# Fitting a nanobody to 2-isopropylmalate synthase

A methionine sits on a helix of 2-isopropylmalate synthase from *Schaalia cardiffensis*, its oily side chain just one turn from an arginine and a glutamate. Here we compare variants of a nanobody against this mixed surface. Every structure and binding outcome below comes from computation, and none from an experiment.

Target sequence: MGSIAELLGYSLTSEEPEDTHTRAQEDSDRIRETAMAAVLDETPLEPEAARANLRLVEDLDLDDLVLYAIIARIEHELHIQIPDASIGEWTTMEDLLTGVEAATR

Starting nanobody: DVQLVESGGGLVQPGGSLRLSCAASGFTISLYTRGWFRQAPGKEREFIGAISLLSGSTMYAVSVKGRFTISRDNSKNTLYLQMNSLRPEDTAVYYCAALEAIYIPPYLEFAYWGQGTLVTVSS

The two are predicted to dock like this:
Amino acid sequence: MGSIAELLGYSLTSEEPEDTHTRAQEDSDRIRETAMAAVLDETPLEPEAARANLRLVEDLDLDDLVLYAIIARIEHELHIQIPDASIGEWTTMEDLLTGVEAATR
Amino acid sequence: DVQLVESGGGLVQPGGSLRLSCAASGFTISLYTRGWFRQAPGKEREFIGAISLLSGSTMYAVSVKGRFTISRDNSKNTLYLQMNSLRPEDTAVYYCAALEAIYIPPYLEFAYWGQGTLVTVSS
């Protein structure tokens, strides 16, 4: 989808990141991108409105069924299992992203 | 508290190169969108470019595309602006900025700002 920046003469680049310094950083970026994609696939959230401080229940209206659908997708894509106790601690999008990454250790 | 500190400014001749750094500290883990702006004396602040720390996607103002490159080192929580083929009209105070948006937003309204670093391009 085109953006207002493109209409105003700004150029968007969707290339791979430059100057990434480690394989661990690249893996971490990929893990977080997978988790974010799962959220976008299972909710009506648009990428333009995705913010780290969005609350999973209060802002995204996630119930347990949608949340565990998101988790199942993440677990399948990353070949991991996320402990239920960890999921219960998440309140924001940032919590979900960092929690998924922690489960990949 | 969030702090953004730019460095690397100075005097450079036309055609030269300079790399700016922006070190972030405090509670910045949620600030996925980072950007560079500049302001020349007597002019309005001008957007230069931005990057999403999640995806690595970048966006540049037409006036600097091809000459300036934004990069980051997430492990050092530092943003860079590589400026090449500098011109006198690039003279300005350069600012880094940050926002909680996970992807670069269409309206480019940044919430956190550094103090700036002066770049002078002159013979």

That methionine is the target's M36, and the nanobody meets the surface around it with three binding loops, CDR1 to CDR3, and part of its framework. Each mutant is made from, and compared with, the best design so far: the incumbent.

## CDR2 and its neighbours

Q: The binder's S57 grazes target T13 and S14, while Y107 in CDR3 has no steady partner. Does S57R/Y107N do anything to binding?

A: Yes, it weakens predicted binding, and the start remains the incumbent. No reliable pose emerges. Arginine may be too bulky for the serine's place, but either mutation could be responsible.

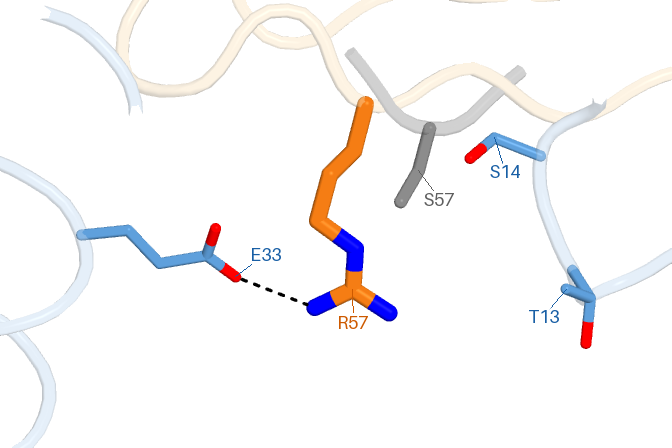
S57R near target T13, S14 and E33, with the old side chain gray, the new one orange and target residues blue. The close-ups each come from a single predicted structure, whose polar contacts are dashed; the text counts only contacts that most of the models share.

Q: The binder's I29 brushes target E94 and T98, and L54 rests against target R32, E33 and M36. What happens to binding with I29N/L54D?

A: Predicted binding decreases sharply, and the mutant cannot be placed with confidence. A plausible cause is that aspartate removes a nonpolar partner for M36 while bringing negative charge near E33, though I29N could contribute.

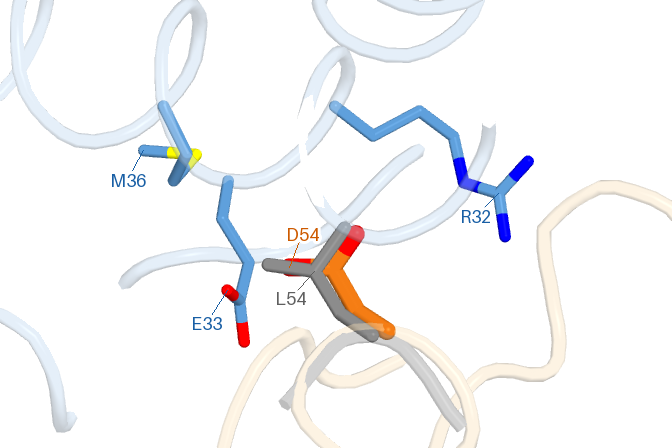
L54D laid onto the earlier pose, beside target R32, E33 and M36.

Q: The binder's M59 lies against target Y10 and L12. What is the expected affinity change for M59V?

A: A decrease. There is no trustworthy pose to inspect, but short, branched valine probably cannot reach as far as methionine.

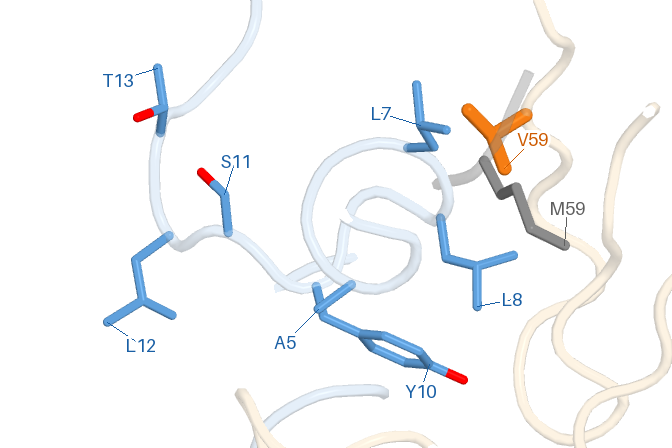
M59V and a stretch of the target including Y10, S11 and L12.

## CDR1 and the flanks of CDR3

Q: The binder's S30 lightly touches target A52 and E94, and L108 leans on target Y10. What does S30T/L108I do to affinity?

A: It reduces predicted affinity and leaves the pose uncertain. Both new side chains branch next to the backbone, which might make one or both awkward to fit.

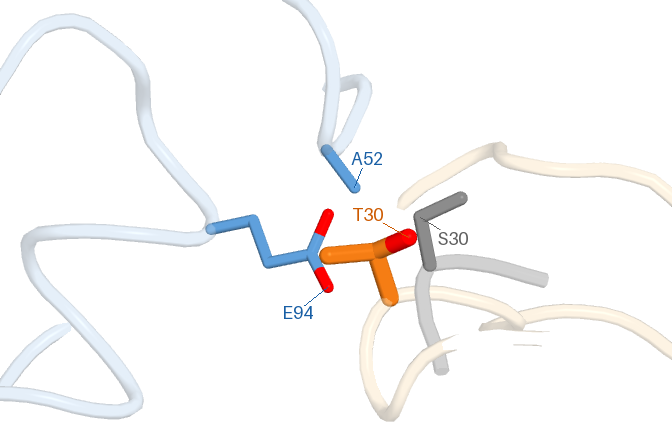
S30T laid onto the earlier pose, near target A52 and E94.

Q: The binder's Y32 packs against target A52 and L97, while Y107 has no lasting contact. Does Y32T/Y107F make this a weaker binder?

A: Yes, it is predicted to be far weaker, with no dependable pose. Losing the ring at position 32 seems a likelier cause than losing a hydroxyl at 107, although the two are not tested apart.

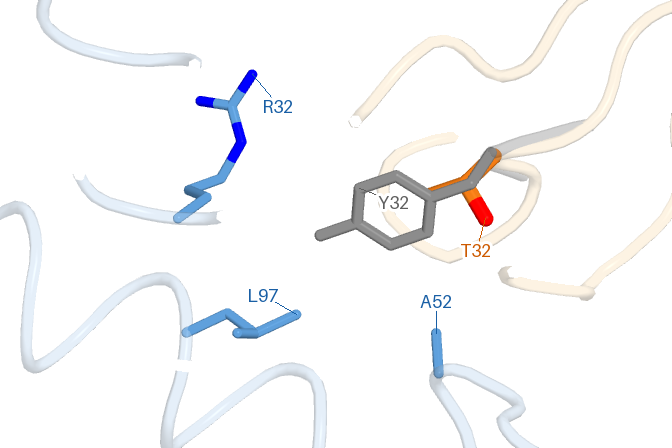
Y32T laid onto the earlier pose, with target R32, A52 and L97.

Q: The binder's L108 sits against target Y10. Does L108R do anything to binding?

A: Yes, it greatly weakens predicted binding, so the start is still the incumbent. The pose is unresolved, but this lone mutation suggests that a long, charged side chain fits poorly in the leucine's place.

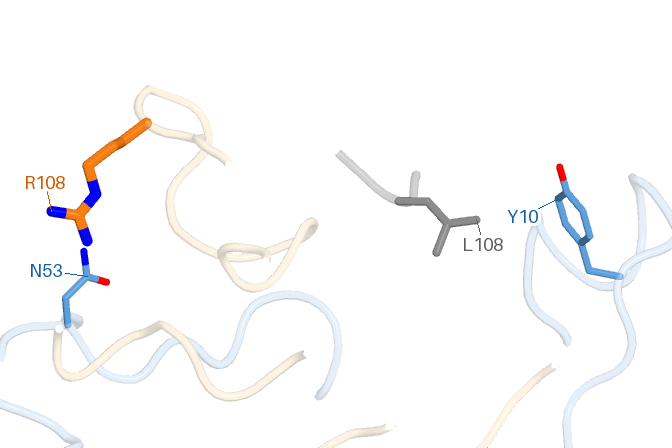
L108R laid onto the earlier pose, near target Y10 and N53.

Q: The binder's I29 only skims target E94 and T98, and Y107 holds nothing steadily. What happens to binding with I29H/Y107N?

A: Predicted binding increases, and this mutant becomes the incumbent. H29 packs against target N53, while N107 remains without a partner. The binder's S30 now hydrogen-bonds to target E94 through both backbone and side chain, and its N74 loses contact with target Q25. A better-seated CDR1 could explain the gain, but neither mutation can take sole credit.

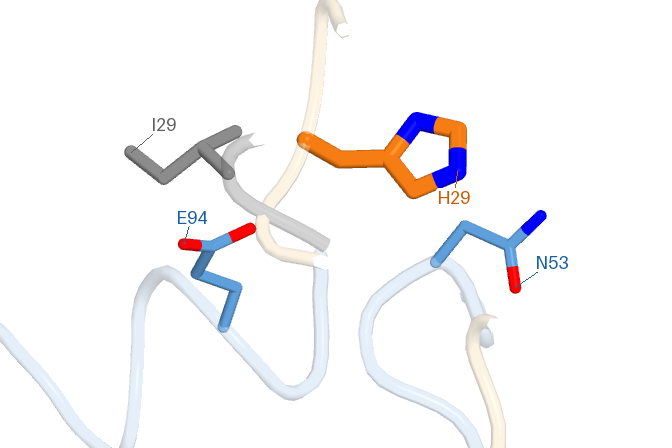
I29H near target N53 and E94, with the old binder laid onto the new pose.

Q: The binder's S30 now bonds to target E94, and its S55 rests on target E33. What is the expected affinity change for S30Y/S55K?

A: A decrease. Y30 merely grazes target A52 and E94, K55 still lies against E33, and the binder's E100 gains packing on target N53. Tyrosine may be too large to sit as serine does, and lysine forms no salt bridge that might compensate.

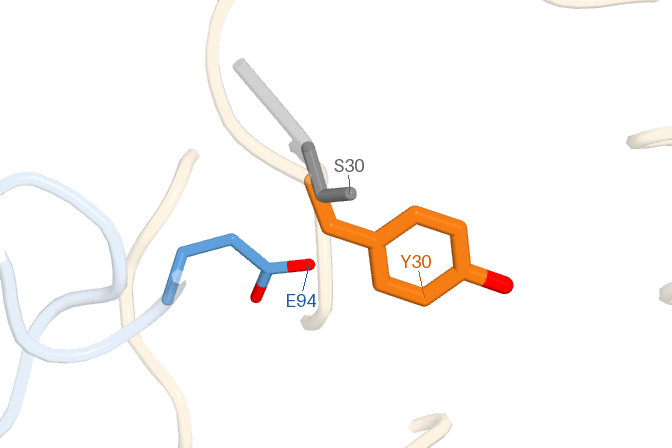
S30Y beside target E94.

Q: The binder's H29 contacts target N53, and L108 contacts target Y10. What does H29K/L108F do to affinity?

A: It reduces predicted affinity by a wide margin. K29 scarcely reaches target E94, F108 has no stable contact, and the binder's S30 loses its bonds to E94. New contacts from binder Y32 to E94 and from binder E100 to N53 apparently cannot make up for these losses.

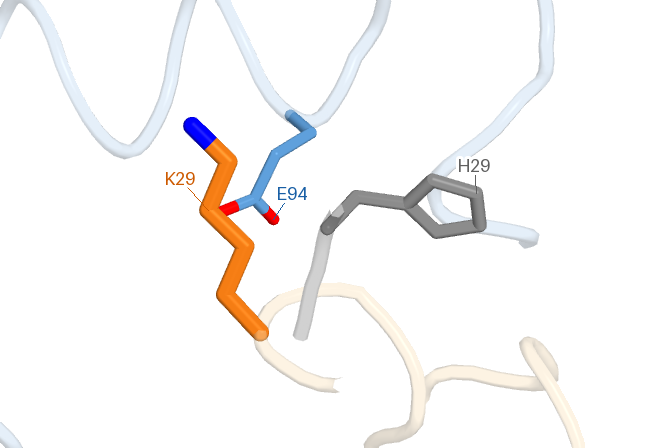
H29K near target E94, with the old binder laid onto the new pose.

Q: The binder's L99, in CDR3, makes no steady contact with the target. Does L99D make this a weaker binder?

A: No, it is predicted to be stronger, and L99D joins I29H/Y107N in the incumbent. D99 forms a salt bridge with target R51, and the binder's P106 picks up target I4. The likely reason for the gain is that an idle nonpolar side chain becomes an acid within reach of a positive charge.

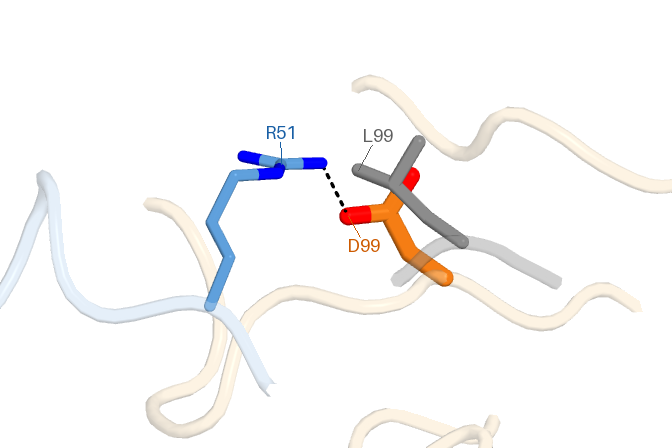
L99D beside target R51.

## The rim along the target's N-terminal stretch

Q: In this incumbent, the binder's N107 and L108 just brush target I4 and A5, respectively. Does N107G/L108I do anything to binding?

A: Not really: predicted binding is about the same, and the incumbent stays. Neither new residue holds the target, and the pose shifts. Binder Y32 gains hydrogen bonds to target R32 and E94, while binder F47 leaves target Y10 and the backbones of binder L53 and L54 release R32. These changes may roughly cancel.

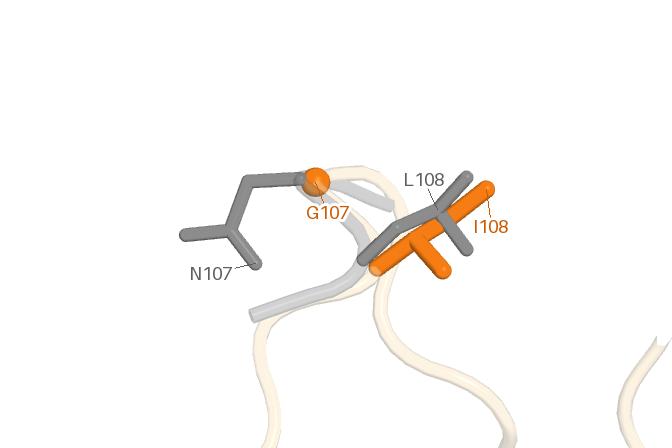
N107G/L108I with the old binder laid onto the new pose and no target residue close enough to draw.

Q: The binder's T58 hydrogen-bonds to target S14 and E15, largely through its backbone, and touches target P17. What happens to binding with T58M?

A: Predicted binding stays put, so the mutation is not kept. M58 pairs its backbone with that of target T13 and lies against E15. Binder Y32 gains bonds to target R32 and E94, and binder N74 regains target Q25, but the binder's S30, L53 and L54 lose backbone bonds. A position that works mainly through its backbone may care little about its side chain.

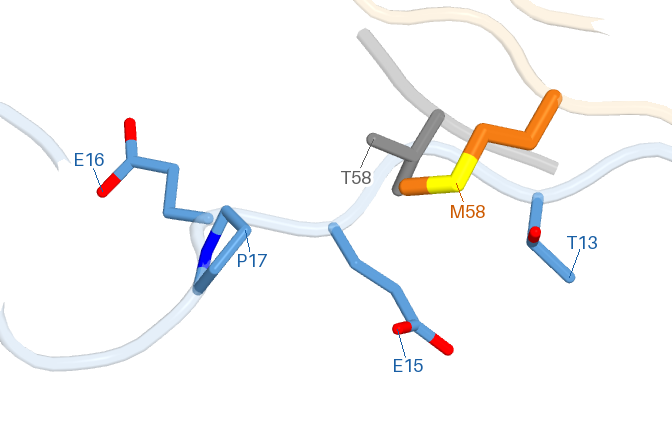
T58M with target T13, E15, E16 and P17.

## Around the methionine helix

Q: The binder's L54 nestles against target R32, E33, M36 and L97, with a backbone bond to R32. Its P106 touches target I4 and bonds to the backbone of target A5. What is the expected affinity change for L54D/P106W?

A: A decrease. D54 makes a salt bridge with R32 but gives up its other partners, and W106 keeps only I4. Binder Y32 loses L97, while binder H29 and V62 gain target T92 and G9, respectively. Both mutants containing L54D fare poorly, which suggests that a salt bridge cannot replace the leucine's packing, though neither isolates it.

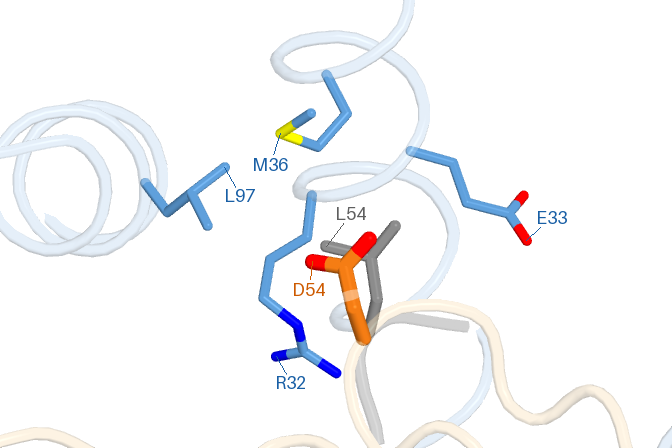
L54D among target R32, E33, M36 and L97.

Q: The binder's Y103 lies on a patch formed by target M36, L40, P47 and A50. What does Y103L do to affinity?

A: It reduces predicted affinity steeply, and no convincing pose remains. Leucine is also hydrophobic, so the patch probably needs the reach and broad face of the aromatic ring.

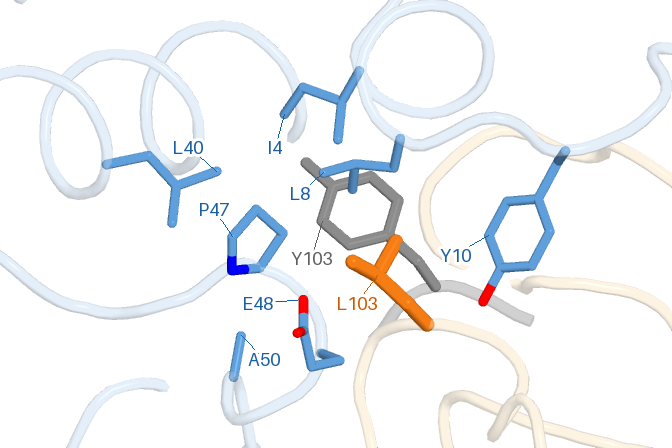
Y103L with nearby target residues including L40, P47, E48 and A50.

Q: The binder's H29 rests on target N53, and S55 on target E33. Does H29N/S55D make this a weaker binder?

A: No, it is predicted to be stronger, and both mutations are kept. N29 only grazes target E94, and D55 sits against E33 despite their like charges, so these contacts do not explain the gain. Changes nearby might: binder Y32 now packs against and hydrogen-bonds to E94, and binder E100 bonds to the backbone of N53. Against that, binder S30 loses its bonds to E94, and binder L54 its backbone bond to target R32.

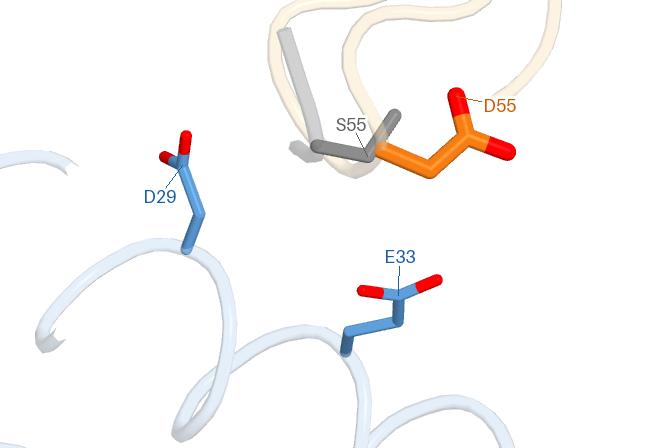
S55D near target D29 and E33.

Q: The binder's L54 covers target R32, E33 and M36. Its I102 fits among target M36, A50, R51 and A52, pairing backbones with A50. Does L54V/I102E do anything to binding?

A: Yes, it severely weakens predicted binding, and the incumbent stands. Without a credible pose, the best guess is that glutamate puts charge into a largely nonpolar spot while valine shortens another contact with M36.

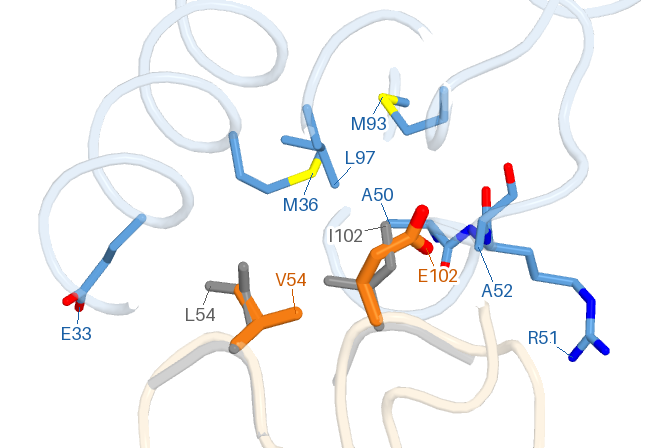
L54V/I102E laid onto the earlier pose, with target residues including E33, M36, A50, R51 and A52.

## The whole interface

The best design overall is the H29N/S55D mutant, which differs from the start by I29N/S55D/L99D/Y107N. Its predicted binding is far better than the start's, and its modelled interface is moderately confident.

Final nanobody: DVQLVESGGGLVQPGGSLRLSCAASGFTNSLYTRGWFRQAPGKEREFIGAISLLDGSTMYAVSVKGRFTISRDNSKNTLYLQMNSLRPEDTAVYYCAADEAIYIPPNLEFAYWGQGTLVTVSS

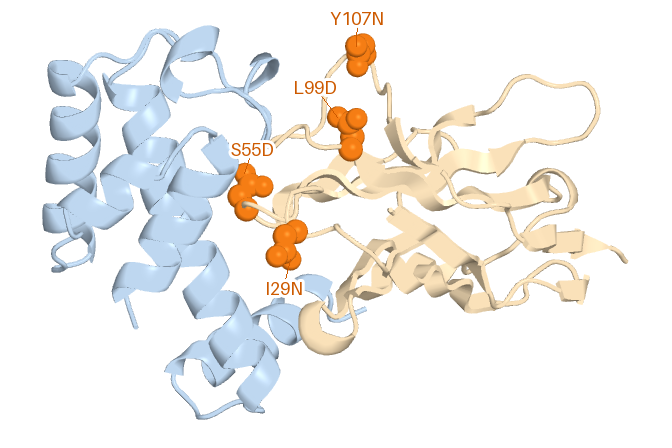
The final complex, with the target pale blue, the binder pale orange and the side chains that differ from the start as orange spheres.

The predictions favor a nonpolar core around target M36, built from leucine at binder position 54, isoleucine at 102 and tyrosine at 103. The evidence is cleanest for Y103, the only one of these changed alone. They also favor keeping binder Y32, whose ring lies on target A52 and L97 and which hydrogen-bonds to target R32 and E94.

Around that core, the best-supported addition is an aspartate at binder position 99, facing target R51. Binder E100 holds target A52 and N53, and binder R72 forms a salt bridge with target D29, though neither is tested by mutation. Binder positions 58 and 107 appear more tolerant.

The predictions argue against shrinking binder Y32, M59 or Y103, putting an acid at 54 or 102, enlarging S30, or placing arginine at 108, with the caution that the warnings at 30, 32, 54 and 102 rest on paired mutations. Overall, they favor full-sized nonpolar side chains against the target's methionine, with charged ones kept to the edges of that patch.